Biochemist: Which surface does this minibinder cover on its target, the transcription elongation factor GreA from a Candidatus Colwellbacteria bacterium?

Target sequence: MAKEVKEYLTIEKKKELELELNNLKTVRRKEIADAIEWSKSLGDLAENAEYSQAREDQARCEARIGELETILQNAIITNSNESRNGVSVGSVVVVNNMESEEINTFTIVGSEEVDLDSGKISNESPLGSALLGKNEGDTVTFMAPKGQVNYKIKKIN

Starting binder, 66 residues: SSEAEIMAAYERLKRDFYNVFIGANSEEALRKLERVLERAEEKGVPEKKREPFKGGIEKVRRKLAQ

In silico complex, binder last:
């Protein structure tokens, strides 16, 4: 079963990816086409490492274009105002570990914005997905590598 | 230089030139391409093998003139 991947992006990240896509389609493709044409002039196409590298660069460029087109087609722009309706992508969530009583703060982000050092976790992770849609005071249970964890949501935002 | 040394210089020319050529869009890149080719000439790479690189340099030069 193929996974349908939803991409949650900030407006800034979406614009960044759109600029990358445009550069690949309008600049990089032409650069690679020039390199293919030039490398052919070296002769010996079957033994021509430069031609082979240019063809590999073309394949990588086209693959990235396809990836970006898929990401942008499936993108869901984060909306900071959705915190009224519980945890959403873009939410900053303060939780209490019910066993240890430790307080942790997480920010729910899309896969392109994950930064574990700053507490930015994927909406697709076990913890992120368990937090989505929950409200202040709710208890969230998820499976971590070391076993089941129970958090209580203390604050959203 | 031995034939082996000339072939090694030619392989280096091909690699170094390609790395600068793709995306070359500045006078600095053009000068780098010219130096890579000059180095290969100094190492004894024959004119026949250097000819396509002169073509590549001219392509970049025309692009910059636009």
């Amino acid at each position: 079963m193929a996974k349908e991947v939803k991409e949650y992006l900030t407006i800034e990240k979406k614009k960044e990816l759109e600029l990358e896509l445009n550069n690949l389609k309008t600049v990089r493709r032409k650069e690679i086409a020039d390199a293919i044409e030039w490398s052919k002039s070296l002769g010996d196409l079957a033994e021509n490492a430069e031609y082979s590298q240019a063809r590999e660069d073309q394949a990588r460029c086209e693959a990235r274009i396809g990836e970006l087109e898929t990401i942008l087609q499936n993108a869901i722009i984060t909306n900071s105002n959705e915190s009224r309706n519980g945890v959403s992508v873009g939410s900053v969530v303060v939780v209490n570990n019910m066993e240890s009583e430790e307080i942790n703060t997480f920010t729910i982000v899309g896969s392109e914005e994950v930064d574990l050092d700053s507490g930015k976790i994927s909406n697709e992770s076990p913890l992120g997905s368990a937090l989505l849609g929950k409200n202040e005071g709710d208890t969230v249970t998820f499976m971590a590598p070391k076993g089941q964890v129970n958090y209580k949501i203390k604050k959203i935002n | 230089s031995s034939e082996a040394e000339i072939m090694a210089a030619y392989e280096r020319l091909k690699r170094d030139f390609y790395n600068v050529f793709i995306g070359a869009n500045s006078e600095e890149a053009l000068r780098k391409l010219e130096r890579v080719l000059e180095r290969a000439e100094e190492k004894g790479v024959p004119e026949k093998k250097r000819e396509p690189f002169k073509g590549g340099i001219e392509k970049v030069r025309r692009k910059l003139a636009q």

Structural biologist: It covers a helical patch where the target's nonpolar I32, A35, W38, L42 and A54 lie among charged residues, including R28, D34, E37, E50 and D57. However plausible, the structures and binding effects here are all computed, not measured.

Biochemist: The starting binder is the current lead, then. Would you estimate that Y18T/G23H/P52Y improves, impairs or maintains its binding?

Structural biologist: It likely impairs binding severely. Binder Y18, in helix 1, rests against target E50, Q53 and A54, loop residue G23 grazes target E31, and P52, in helix 3, meets target S41 and L42. The variant has no reliable placement, and the three mutations can't be judged separately.

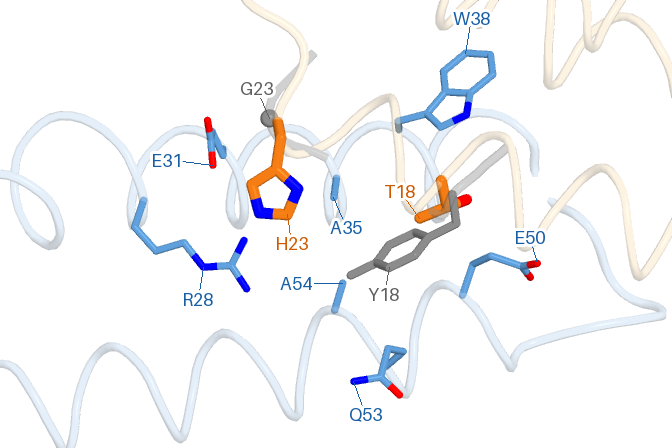
Y18T and G23H near target E31, E50, Q53 and A54, with old side chains gray, new ones orange and target residues blue. Dashes in these pictures mark polar contacts in a single prediction; the text counts only contacts that most of the models share.

Biochemist: Can Y18A alone out-bind the current lead?

Structural biologist: No, it is predicted to fall short. Besides packing, the tyrosine hydrogen-bonds to target D57 and the backbone of target A54. The new arrangement is uncertain, but a methyl group presumably replaces neither the ring nor its hydroxyl.

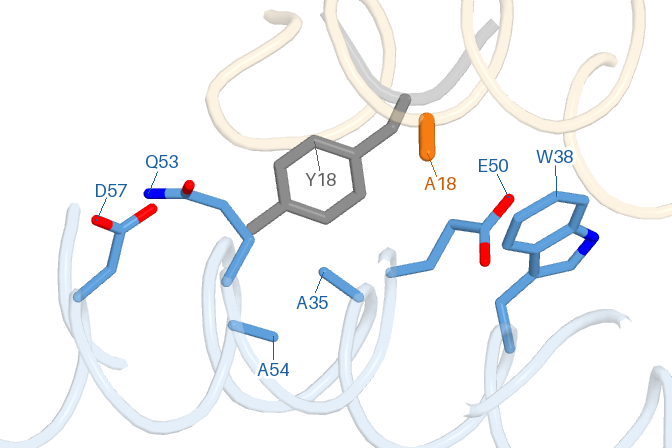
Y18A with target E50, Q53, A54 and D57.

Biochemist: Does Y10I sacrifice binding strength?

Structural biologist: Yes, predicted strength drops. Binder Y10, in helix 1, only brushes target L42, and the variant can't be placed with confidence, so the contacts don't explain the loss.

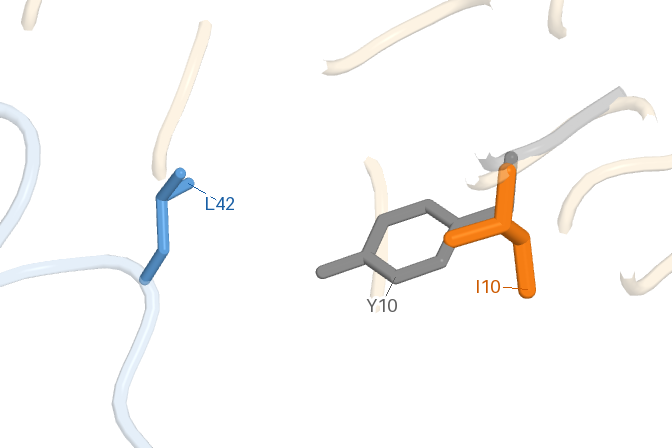
Y10I beside target L42, with the variant laid onto the earlier design's pose.

Biochemist: What is your estimate for Y18Q?

Structural biologist: It likely impairs binding greatly, and no dependable complex emerges. Glutamine can form hydrogen bonds, so I infer that polarity is insufficient without tyrosine's reach toward target D57 and its flat packing surface.

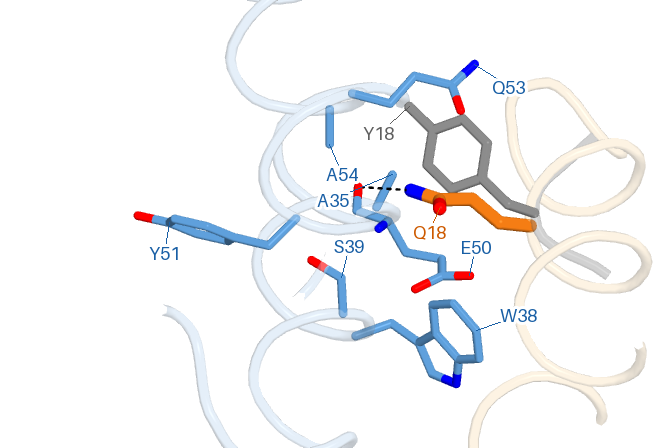
Y18Q among target W38, E50, Q53 and A54.

Biochemist: Can I22Y out-bind the current lead?

Structural biologist: No, it falls far short in the prediction. This binder loop isoleucine nestles against target R28, I32 and A35. Tyrosine may be too bulky there, though its own contacts are unresolved.

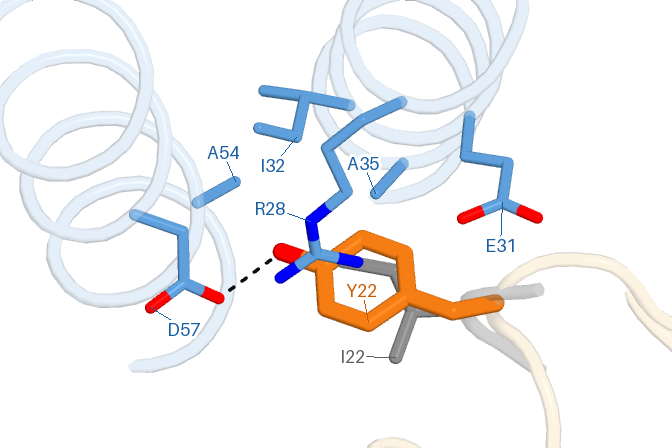
I22Y near target R28, I32 and A35.

Biochemist: Does F17V give up binding strength?

Structural biologist: Yes, a large loss is predicted. Binder F17, in helix 1, lies against target W38. The variant has no trustworthy fit, but valine is probably too short to cover that indole ring.

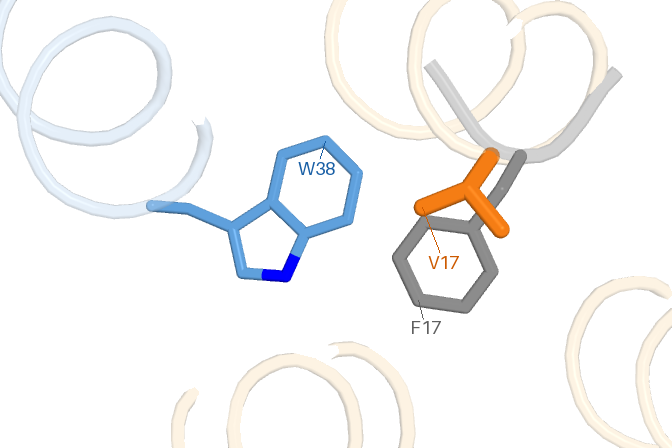
F17V beside target W38, superimposed on the earlier design's pose.

Biochemist: Would K59R improve, impair or maintain binding?

Structural biologist: It likely impairs it. Binder K59, in helix 3, forms salt bridges with target D34 and E37. Arginine keeps the charge, so its broader tip may fit less well, although the model leaves its position uncertain.

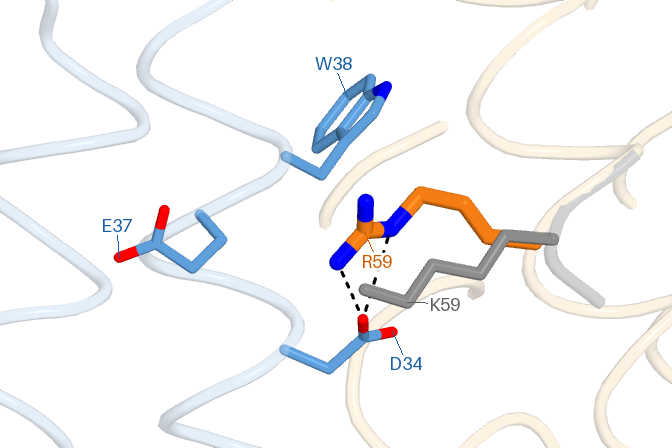
K59R with target D34, E37 and W38.

Biochemist: Can F17L bind better than the current lead?

Structural biologist: No, it is expected to bind worse, with no well-defined complex. The loss is smaller than with valine, perhaps because leucine better approximates the bulk that phenylalanine offers target W38.

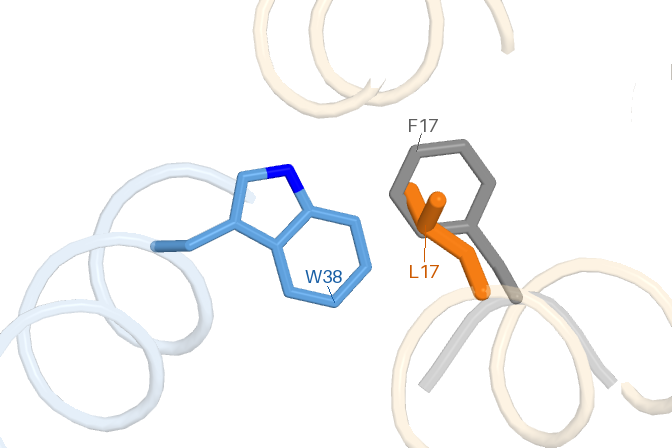
F17L next to target W38.

Biochemist: Does P52I sacrifice binding strength?

Structural biologist: No, predicted strength improves greatly, and this becomes the current lead. Isoleucine keeps the backbone hydrogen bond to target W38 and the contacts with target S41 and L42, while adding packing against that tryptophan. Elsewhere, binder K14 gains a salt bridge to target E50, and binder F53 leaves target L42. The extra nonpolar contact and charge pairing plausibly account for the gain.

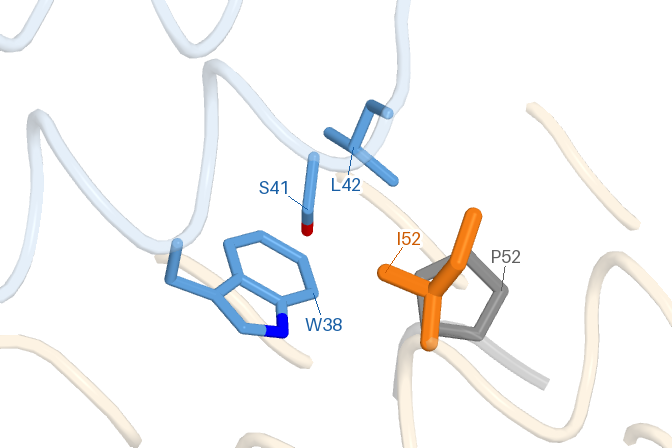
P52I with target W38, S41 and L42.

Biochemist: On that background, how do you estimate R39K/K43Y/I52P affects binding?

Structural biologist: It likely improves it, and becomes the current lead. Binder positions 39 and 43, in helix 2, make no lasting target contact before or after. With proline restored, position 52 no longer packs against target W38, and binder K14's salt bridge also goes. The contacts don't explain this gain, and neither helix 2 mutation is assessed alone.

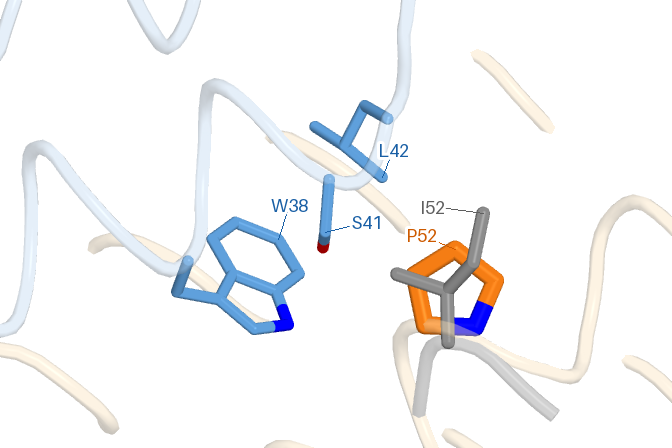
I52P with target W38, S41 and L42.

Biochemist: Can Y10L/Y18V/I22L out-bind the current lead?

Structural biologist: No, it is predicted to fall far short, without a credible placement. In the current lead, binder Y18 also touches target A35 and W38. Losing that ring may hurt, but so may reshaping binder I22 against target I32, or binder Y10 near target L42.

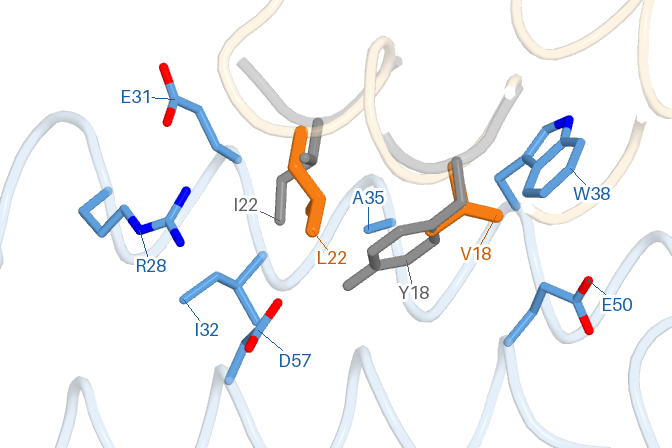
Y18V and I22L near target I32, A35, W38 and D57.

Biochemist: Does F17M/G23A/K59M cost binding strength?

Structural biologist: Yes, the computed cost is large. Binder M17 still meets target W38, A23 has no steady partner, and M59 touches target D34 and E37 without the salt bridges. Binder Y18, I22 and N25 gain hydrogen bonds, but binder R15 loses one, and Y18 and I22 stop packing against target W38 and R28, respectively. The missing charge may contribute, though nothing isolates it.

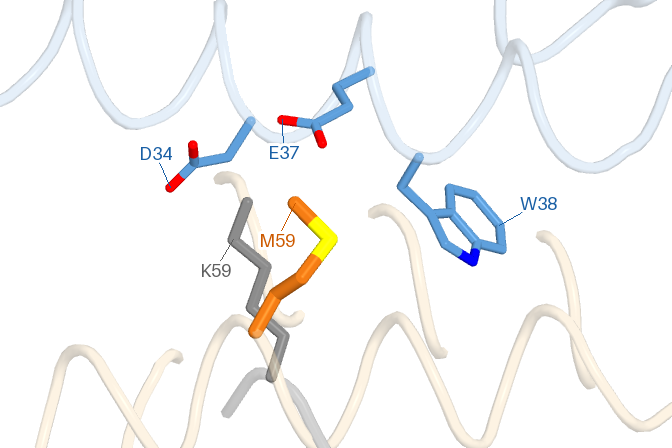
K59M beside target D34, E37 and W38.

Biochemist: Should K14M improve, impair or maintain binding?

Structural biologist: It likely impairs it. At this helix 1 position, both side chains lie against target L42 and E50. Packing doesn't explain the difference, but a positive charge may be useful near that glutamate even without a steady salt bridge.

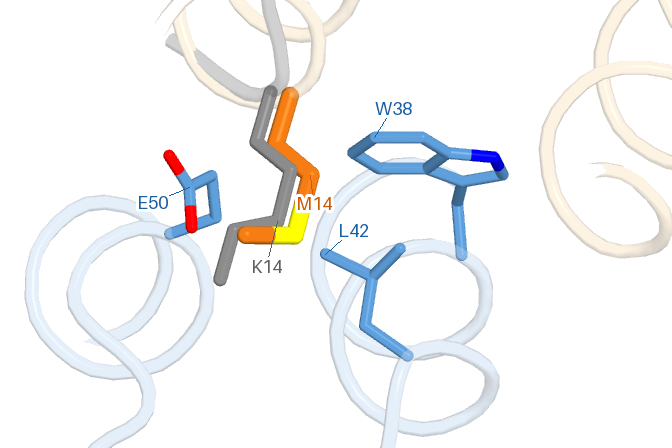
K14M with target W38, L42 and E50.

Biochemist: Can G23R beat the current lead?

Structural biologist: No, its predicted binding is weaker. Where glycine skims target E31, arginine presses against target R28, and binder I22 loses its contact with that residue. Bringing two positive charges together probably adds repulsion.

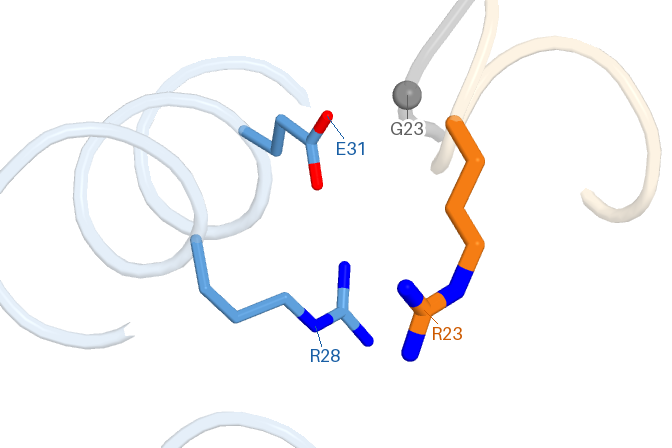
G23R near target R28 and E31.

Biochemist: Does K59H sacrifice binding strength?

Structural biologist: No, predicted strength is roughly preserved, though the current lead keeps lysine. Histidine loses both salt bridges but still packs against target D34 and hydrogen-bonds to it, which may compensate.

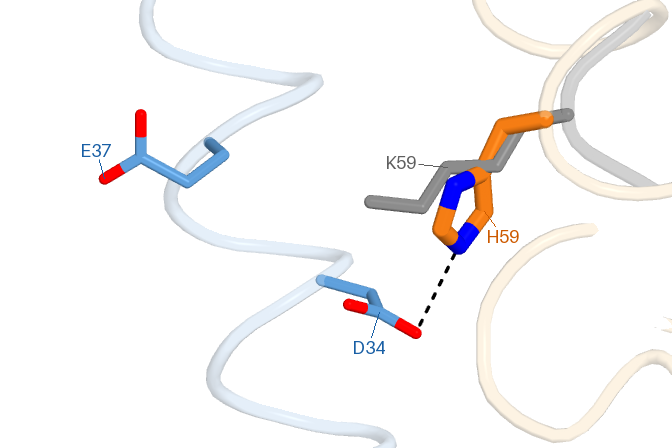
K59H with target D34 and E37.

Biochemist: What would you estimate for E11R?

Structural biologist: It likely maintains binding, and isn't carried forward. Either side chain at this helix 1 position only grazes target E50, so reversing the charge seems to matter little.

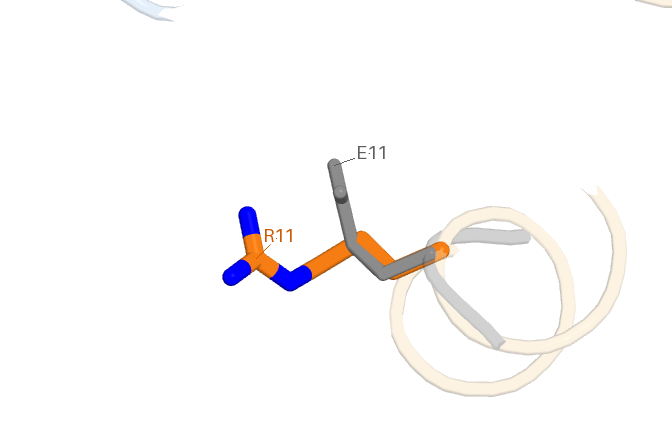
E11R, with no target residue close enough to be drawn.

Biochemist: Can Y18S/F21M/G56P out-bind the current lead?

Structural biologist: No, it is modelled as far weaker, with no settled position. The binder loses the rings of both Y18 and F21, the latter covering target D34, A35 and W38 from helix 1. Proline could also distort helix 3, where binder G56 lightly touches target W38. Any of these could contribute.

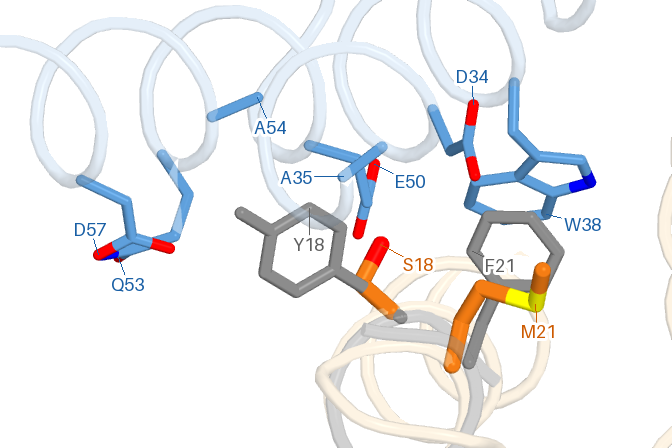
Y18S and F21M near target D34, A35, W38 and D57, overlaid on the earlier design's pose.

Biochemist: Does Y10F/K14Y/G23P give up strength?

Structural biologist: Yes, predicted strength falls steeply, and the new contacts are unclear. The mutations remove a hydroxyl near target L42, a positive charge beside target E50 and loop flexibility near target E31. I can't apportion the loss among them.

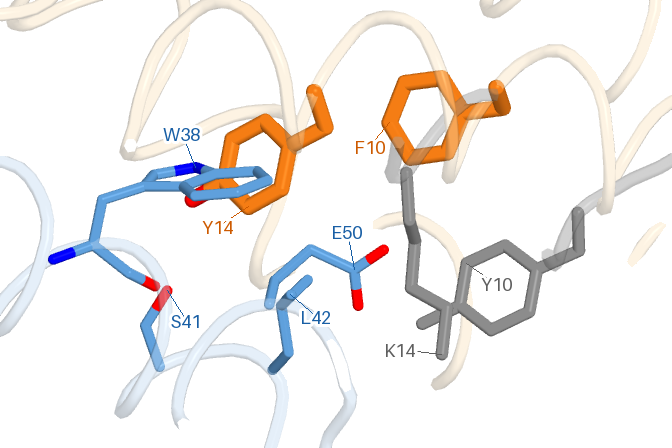
K14Y and Y10F near target L42 and E50, laid onto the earlier design's pose.

Biochemist: Would E11R/I22L/G56L improve, impair or maintain binding?

Structural biologist: It likely impairs binding heavily, and yields no convincing complex. E11R alone is about neutral, so suspicion falls on the other two. Leucine may fit target I32 and A35 less well than isoleucine does, or crowd target W38 where it replaces glycine.

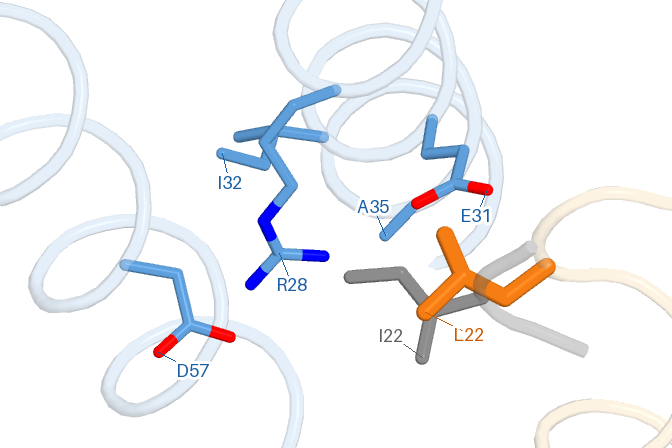
I22L among target R28, I32 and A35.

Biochemist: Which design comes out best overall?

Structural biologist: The one carrying R39K/K43Y, with binder position 52 back at proline. Its modelled interface is confident, and it is predicted to bind far better than the start.

Final binder: SSEAEIMAAYERLKRDFYNVFIGANSEEALRKLERVLEKAEEYGVPEKKREPFKGGIEKVRRKLAQ

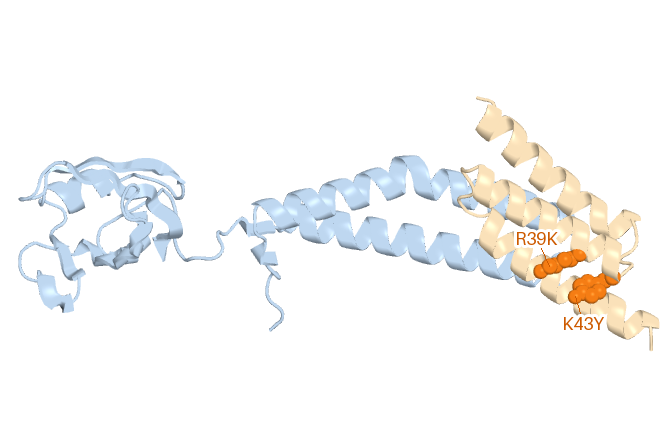
The whole final complex, with the target pale blue, the binder pale orange and the R39K/K43Y side chains as orange spheres.

Biochemist: So what does this target want from a binder?

Structural biologist: The predictions favor an aromatic core on helix 1, with binder F17 and F21 against target W38 and binder Y18 both packing and hydrogen-bonding to target A54 and D57. Around it, they favor binder I22 against target I32 and A35, binder K14 near target E50, and lysine or histidine at binder position 59 facing target D34. Binder position 52 accepts proline, although isoleucine is strongly favored on the starting background. R39K/K43Y is favored as a pair for reasons the contacts don't reveal, and its combination with isoleucine 52 is unexplored.

The predictions argue against shrinking binder F17 or Y18, putting tyrosine at binder position 22, neutralizing binder K14 or placing a positive charge beside target R28. Even Y10I at the edge and the charge-preserving K59R are disfavored.